# Substitutions in a minibinder against gamma-DL-glutamyl hydrolase

The target was gamma-DL-glutamyl hydrolase from Bacteroidota.

Target sequence: MKTTLYSSLLLVFIITACSFKKKEIAKSSVAFENIESLSKRDSIINYAKNYLNAPYLYAGNSPKTGFDCSGFVSFVFNHFEVNLPRSSSGYKNLGKPLNEKDFKVGDVLVFYGYQDRNIVGHLGIICKADGMQSEFIHASSGKAQSVTISSLGSDHYTKRFYKCIDVLEL

Starting binder sequence: MKFRRARLMVNLEEPGKAFLFDEEEEKTVAILKIKEVDIGKRKYYPDKNGKEYLVRVLKRVPSDDGEFDAYEAEFRE

Co-folded model of the target and the binder:
Amino acid sequence: MKTTLYSSLLLVFIITACSFKKKEIAKSSVAFENIESLSKRDSIINYAKNYLNAPYLYAGNSPKTGFDCSGFVSFVFNHFEVNLPRSSSGYKNLGKPLNEKDFKVGDVLVFYGYQDRNIVGHLGIICKADGMQSEFIHASSGKAQSVTISSLGSDHYTKRFYKCIDVLEL
Amino acid sequence: MKFRRARLMVNLEEPGKAFLFDEEEEKTVAILKIKEVDIGKRKYYPDKNGKEYLVRVLKRVPSDDGEFDAYEAEFRE
């Protein structure tokens, strides 16, 4: 009776320890994948930020001469072997629209035309994710006339917001 | 010098600025100061450095960039 009770108690401890170790390994795997994913998205934005103040140039796609909005996005993501449309019109039906709670650094914001909601007019890359208050890096033909950081939460960009897409999961 | 085909991209957010895009060279050759677009007339427009370009705007065309109004044009330096 006593020997059987001790054996059963020891077996329960062993099973519990194995279950705990299994959970620790699974947690570590998920954390590692999350860290790696954030590092890639951070790398994309760190690369993009090297080109702050590069001039805006219609049809531009080079840091030497300047960028337009889609030229900048294409240039940044081509460095990471992600091929995206050269024209902003190619984004109209590209990707799956994200809910604002799912916006991440490296996602692409797509905006309507300045005066025409039937076309895509502008693009940016989220550099600080905060839903509809996110910040994005883009080649602006507005006041900055250059690669700059703007807020999605500004009236100008909020009213023009079309969608956000994860271009790493197309 | 002979006239070259161009696209004039009039900035909707920053009025008075336009890109003069050479269609044959496929590049912007100037950023012009333009107060108003006069279709059919040949006019001189300066860039930011004062260099003048003789431009004739032919017609308004669909824009490939929703930040701009687009025109078919021709120009000479």
């Amino acid at each position: 009776m006593k020997t059987t009770l001790y054996s059963s108690l020891l077996l329960v401890f062993i099973i519990t320890a194995c279950s705990f170790k299994k959970k620790e390994i699974a947690k570590s795997s998920v954390a590692f994948e999350n860290i790696e994913s954030l590092s890639k998205r951070d790398s994309i934005i760190n690369y993009a930020k090297n080109y702050l103040n590069a001039p805006y140039l219609y049809a531009g796609n080079s840091p030497k001469t300047g960028f337009d909005c889609s030229g900048f996005v294409s240039f940044v993501f081509n460095h990471f072997e992600v091929n995206l449309p050269r024209s902003s019109s190619g984004y109209k039906n590209l990707g799956k629209p994200l809910n604002e709670k799912d916006f991440k650094v490296g996602d692409v914001l797509v905006f309507y035309g300045y005066q025409d909601r039937n076309i895509v007019g502008h693009l940016g890359i989220i550099c600080k994710a905060d839903g509809m208050q996110s910040e994005f890096i883009h080649a602006s033909s507005g006041k900055a006339q250059s690669v700059t950081i703007s807020s999605l939460g500004s009236d100008h960009y909020t009213k023009r917001f079309y969608k956000c897409i994860d271009v790493l999961e197309l | 010098m002979k006239f070259r085909r161009a696209r004039l991209m009039v900035n909707l957010e920053e009025p008075g600025k336009a890109f003069l895009f050479d269609e044959e060279e496929e590049k912007t050759v100037a950023i012009l100061k333009i107060k108003e677009v006069d279709i059919g007339k040949r006019k001189y427009y300066p860039d930011k450095n004062g260099k003048e370009y003789l431009v004739r705007v032919l017609k308004r065309v669909p824009s490939d960039d929703g930040e701009f109004d687009a025109y078919e044009a021709e120009f000479r330096e």

All structures and binding changes described here were predicted by computer, not measured experimentally.

## Met9 to Leu

Met9, in the binder's first strand, packed against target Tyr58. Changing it to Leu was computed to be unfavorable, so the starting design remained the baseline. Leu still touched Tyr58, leaving no obvious explanation, though flexible Met may have fitted the ring better.

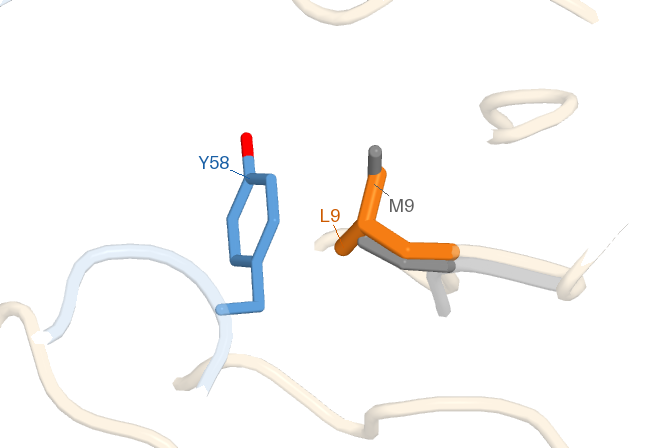
Met9 to Leu beside target Tyr58, with the old side chain gray, the new one orange and target residues blue. Throughout, dashed lines are the polar contacts of just the one model drawn; the description keeps to bonds found in a majority of the models.

## Glu67 to Thr

The binder's loop residue Glu67 hydrogen-bonded to target Ser141 and formed a salt bridge with target Arg160. The Thr mutant ranked lower and was dropped. Thr bonded to the backbone of target Gly121, while binder Glu13 took over both former partners, apparently without making up for the charge lost at 67.

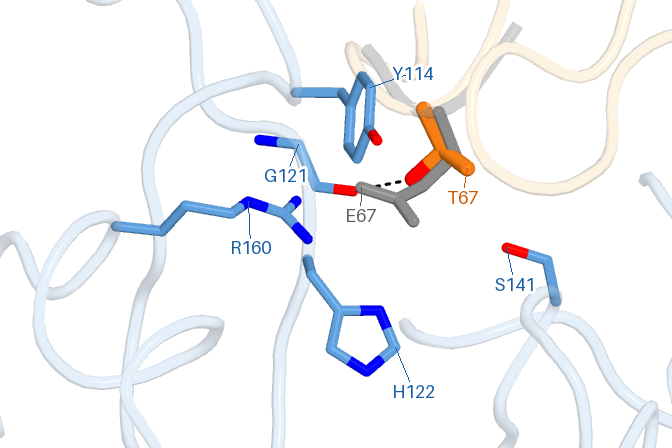
Glu67 to Thr, with target Gly121, Ser141 and Arg160.

## Phe19 to Glu

From the binder's second strand, Phe19 rested on target Tyr56, Leu57 and Tyr58. Glu here was predicted to be severely damaging and was discarded. The complex could no longer be modelled with confidence, probably because a carboxylate was a poor replacement for a ring covering this hydrophobic patch.

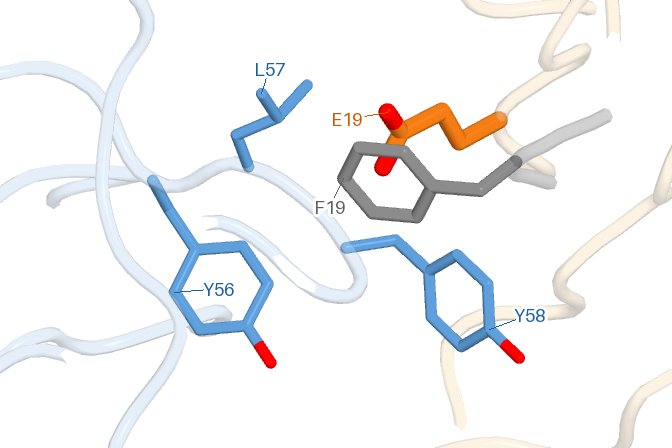
Phe19 to Glu, with target Tyr56, Leu57 and Tyr58.

## Thr28 to Leu

Thr28, in the binder's third strand, touched target Leu57 and hydrogen-bonded to the backbone of target Tyr58. With Leu, the design ranked far worse, and the baseline stood. Leu kept the packing but had no hydroxyl for the bond, and its extra bulk may also have disturbed the fit.

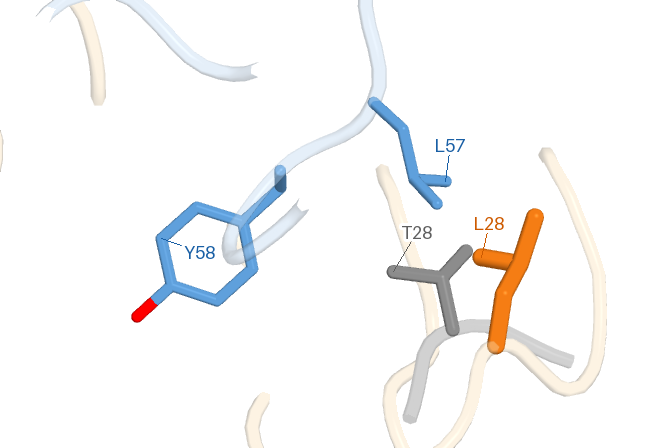
Thr28 to Leu, with target Leu57 and Tyr58.

## Glu67 to Asp

This substitution shortened the binder's acidic link to target Ser141 and Arg160 by one carbon. It was computed to be favorable, and the mutant became the baseline. Asp gave up Ser141 but kept the salt bridge, bonded to the backbone of target Tyr114 and packed on target Gly121. The shorter chain seemed to seat its charge more snugly.

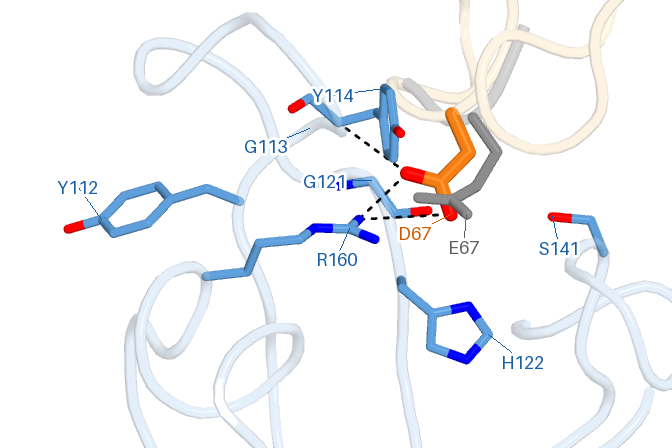
Glu67 to Asp, with target Tyr114, Gly121, Ser141 and Arg160.

## Asp65 to Trp

In the baseline, binder loop residue Asp65 only grazed target Tyr56, Tyr58, Ser88 and Gly121. The Trp mutant ranked much lower and was rejected. Trp packed on target Tyr58 and Asp68, but binder Asp64 lost its bond to Tyr58 and binder Asp67 left Gly121, suggesting that the large ring displaced the loop.

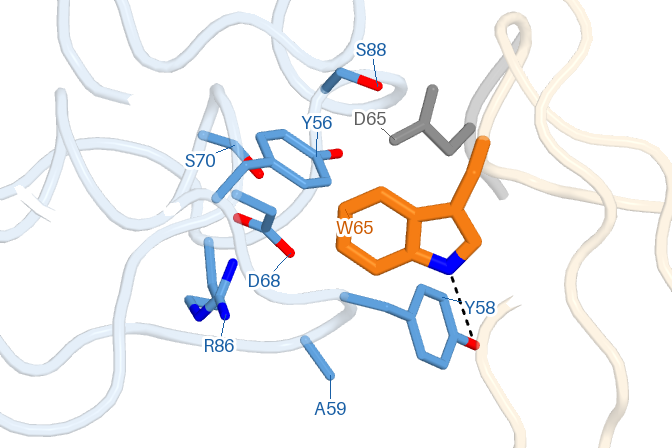
Asp65 to Trp, with target Tyr56, Tyr58, Asp68 and Ser88.

## Glu14 to Asp and Asp67 to Glu

Two binder loop residues changed together: Glu14, which lay against target Gly142, and Asp67, which engaged target Tyr114, Gly121 and Arg160. The pair ranked worse and was not kept. Asp14 made little contact, while Glu67 retained the salt bridge but lacked the Tyr114 backbone bond. The earlier comparison of Glu and Asp made position 67 the likelier cause.

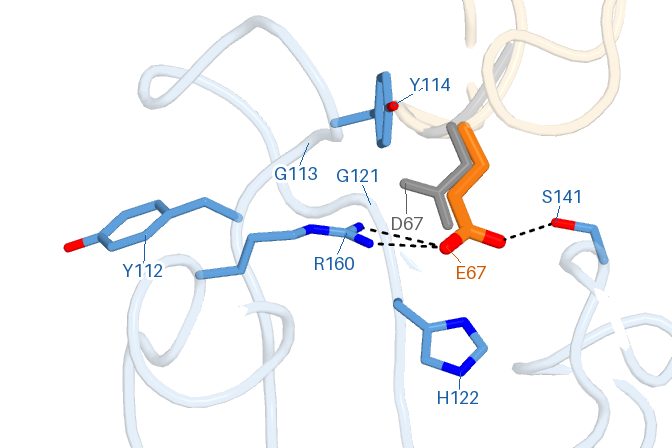
Asp67 to Glu, with target Tyr114, Gly121, His122, Ser141 and Arg160.

## Gly66 to Tyr

Gly66, in a binder loop, shared a backbone hydrogen bond with target Tyr114. Tyr was computed to be strongly unfavorable and was set aside. It packed on target Ile119, but the backbone bond vanished, as did binder Thr28's bond to target Tyr58. Such close backbone approach may have depended on glycine's small size and flexibility.

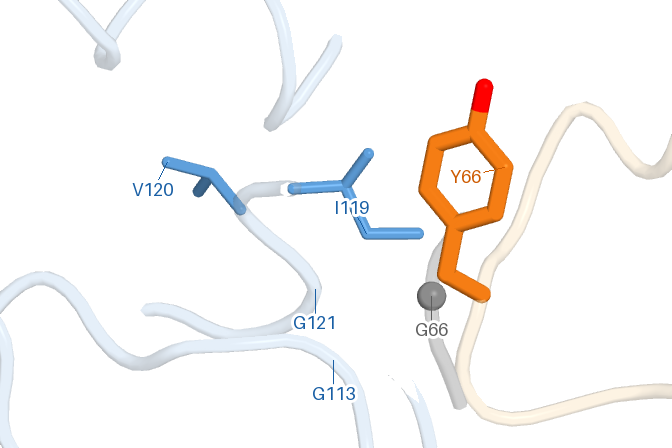
Gly66 to Tyr, with target Gly113, Ile119, Val120 and Gly121.

## Asn11 to Ser and Phe19 to Val

Asn11, in the binder's first strand, bonded to the backbone of target Ser141, while binder Phe19 covered target Tyr56, Leu57 and Tyr58. This double mutant ranked far lower, leaving the baseline unchanged. Ser scarcely reached Ser141, and Val touched only Tyr58. Both smaller side chains shed contacts, so either could have been responsible.

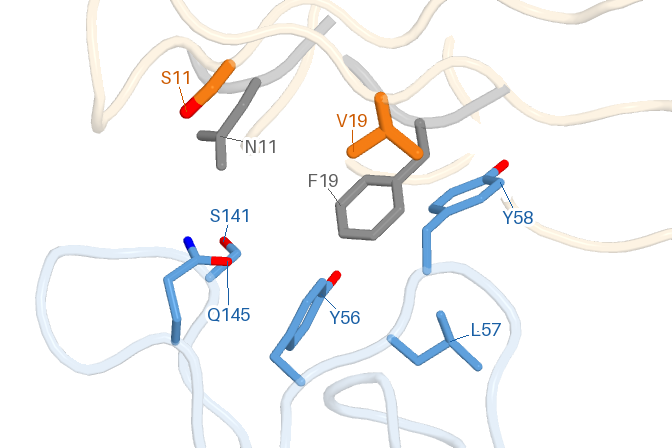
Asn11 to Ser and Phe19 to Val, with target Tyr56, Leu57, Tyr58 and Ser141.

## Glu14 to Gln

Binder Glu14, resting on target Gly142, was replaced by its neutral amide. The substitution was predicted to be tolerated, with no gain, and was not adopted. Gln made the same contact, suggesting that the negative charge contributed little.

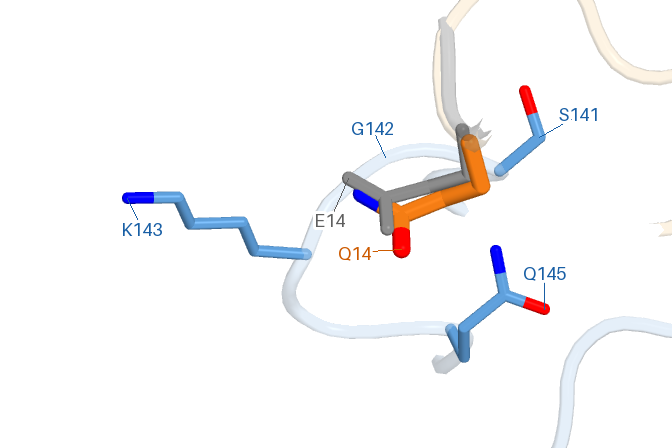
Glu14 to Gln, with target Gly142 and its neighbors.

## Glu14 to Asp

The binder's acid against target Gly142 was now shortened on its own. The mutant ranked level with the baseline, which was retained. Asp had no steady target contact, so that packing appeared dispensable. This also pointed to Glu67 as the liability in the earlier pairing.

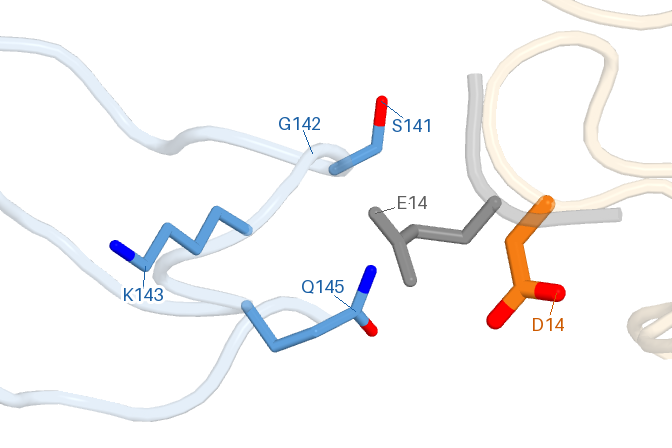
Glu14 to Asp, with target Ser141, Gly142 and Gln145.

## Phe21 to Trp

Phe21, in the binder's second strand, packed on target Tyr58 and Ala59. Trp ranked about the same and was not carried forward. It kept both contacts, so there was apparently room for a larger ring. Binder Thr28 lost its bond to Tyr58 here too, hinting that this loss alone did not explain the Leu28 result.

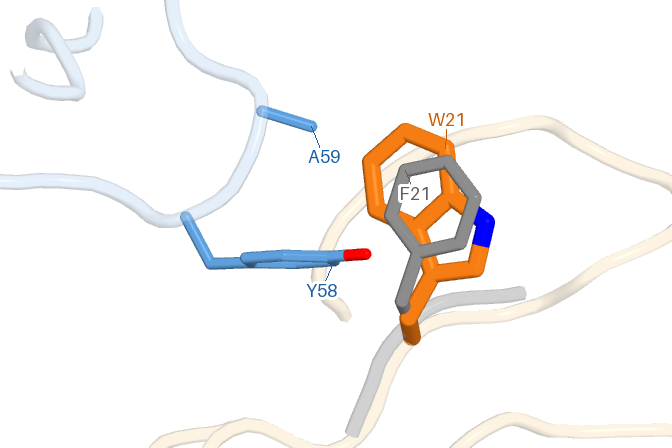
Phe21 to Trp, with target Tyr58 and Ala59.

## Asp67 to Leu

Binder Asp67 held the target's Tyr114 backbone and Arg160 while touching Gly121. Leu, similar in shape but nonpolar, was predicted to be very damaging and was rejected. It packed on target Tyr114, Gly121 and His122, yet this evidently could not replace the hydrogen bond and salt bridge.

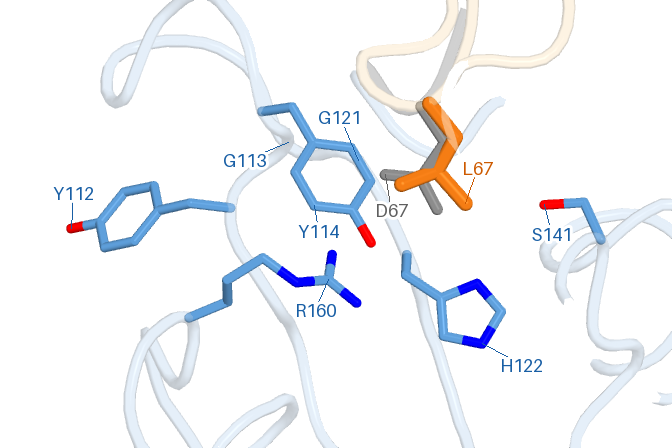
Asp67 to Leu, with target Tyr114, Gly121, His122 and Arg160.

## Glu14 to His

An imidazole ring replaced the binder's Glu14 beside target Gly142. The computed effect was neutral, and Glu stayed. His only brushed target Ser141 and Gln145, consistent with a position at the edge of the interface.

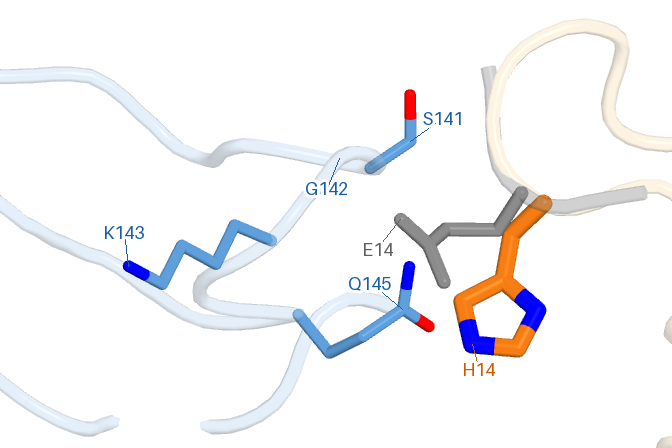
Glu14 to His, with target Ser141, Gly142 and Gln145.

## Glu14 to Arg

This substitution reversed the charge of the binder residue touching target Gly142. The ranking hardly moved, so the baseline held. Arg packed on target Gln145 instead, and neither sign of charge seemed to be preferred.

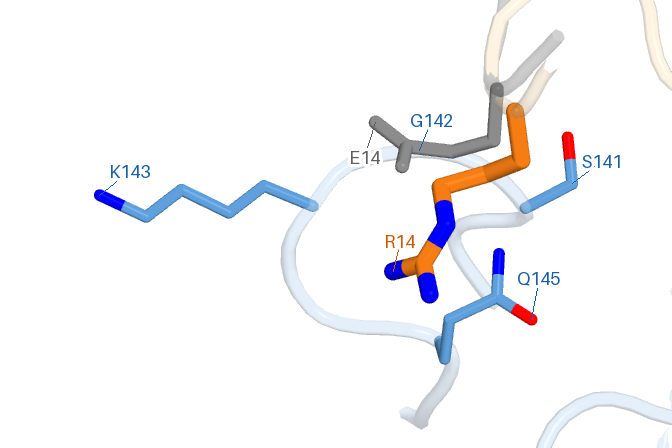
Glu14 to Arg, with target Gly142, Lys143 and Gln145.

## Asp65 to Ser

Binder Asp65, in faint contact with target Tyr56, Tyr58, Ser88 and Gly121, was changed to Ser. This was predicted to be tolerated but offered no advantage and was not kept. Ser lightly touched Ser88 and Gly121. Alongside the Trp result, this suggested that size mattered more than charge.

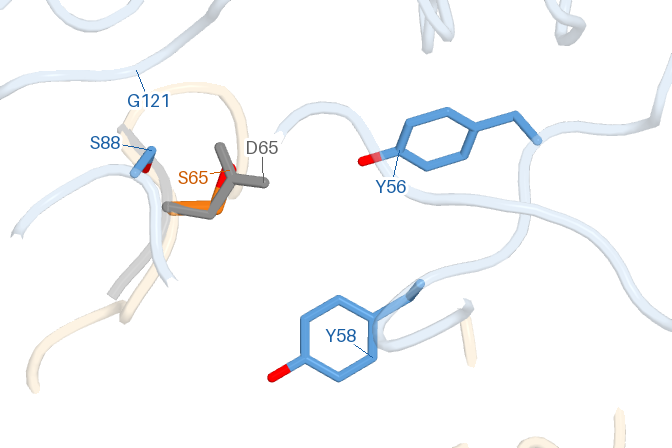
Asp65 to Ser, with target Tyr56, Tyr58, Ser88 and Gly121.

## Leu12 to Lys

The binder's loop residue Leu12 packed against target Tyr114. The Lys mutant ranked higher and became the baseline, retaining Asp67. Lys preserved the packing and added a salt bridge to target Asp116. Its hydrocarbon stem probably did the work of Leu while its charged tip reached a new partner.

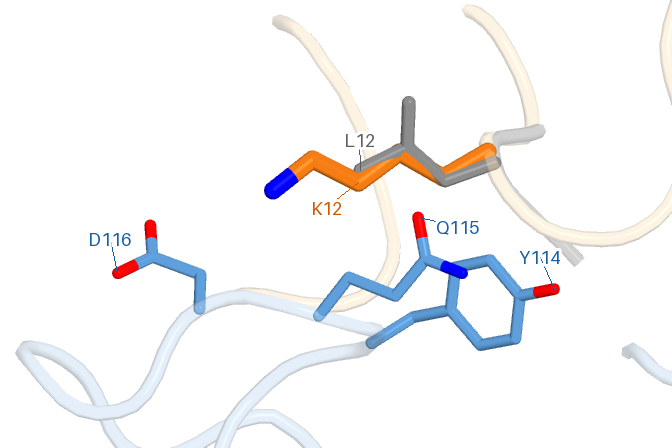
Leu12 to Lys, with target Tyr114, Gln115 and Asp116.

## Glu14 to Val and Phe19 to Tyr

Binder Glu14 touched target Gly142, and binder Phe19 lay across target Tyr56, Leu57 and Tyr58. Together, Val and Tyr were predicted to be advantageous, and both were kept. Each preserved its predecessor's packing, and Tyr added a hydrogen bond to target Gln145. That bond was a plausible source of the gain, but neither substitution was tested alone.

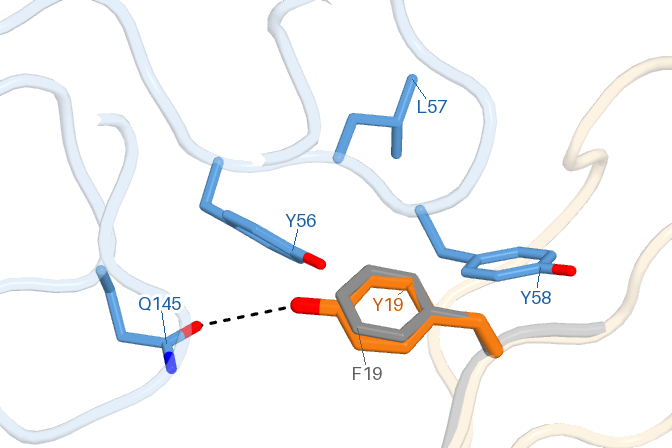
Phe19 to Tyr, with target Tyr56, Leu57, Tyr58 and Gln145.

## The resulting design

The best design carried Lys12, Val14, Tyr19 and Asp67. It ranked far better than the start, and its interface was predicted with confidence.

Final binder sequence: MKFRRARLMVNKEVPGKAYLFDEEEEKTVAILKIKEVDIGKRKYYPDKNGKEYLVRVLKRVPSDDGDFDAYEAEFRE

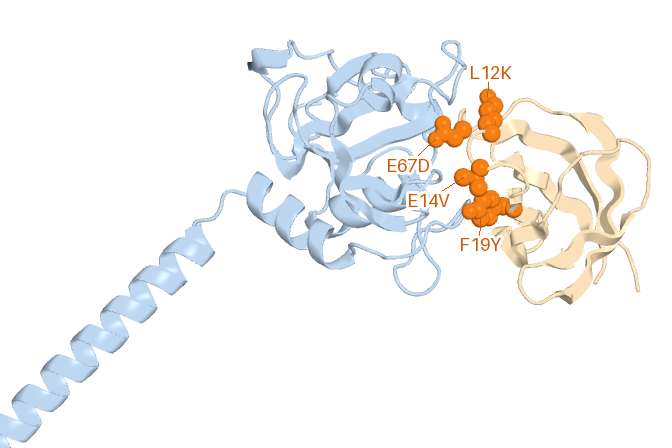
The final complex, with the target pale blue, the binder pale orange and side chains that differ from the start as orange spheres.

## What the predictions favored

On the target's Tyr56, Leu57 and Tyr58 patch, the predictions favored an aromatic ring at binder position 19, with Tyr also reaching target Gln145. Around it, they preferred Met to Leu at binder position 9 and small, polar Thr to Leu at 28, and accepted Phe or Trp at 21.

Near target Tyr114, they favored Gly at binder position 66 for backbone pairing, a short acid at 67 for target Arg160, and Lys at 12 for target Asp116. Binder Asn11 bonded to target Ser141, although its importance was never isolated. Binder position 14 tolerated varied chemistry, and 65 accepted small polar residues.

The changes to avoid, by these predictions, were an acid at binder position 19, bulky rings at 65 or 66, and lengthening or neutralizing the acid at 67.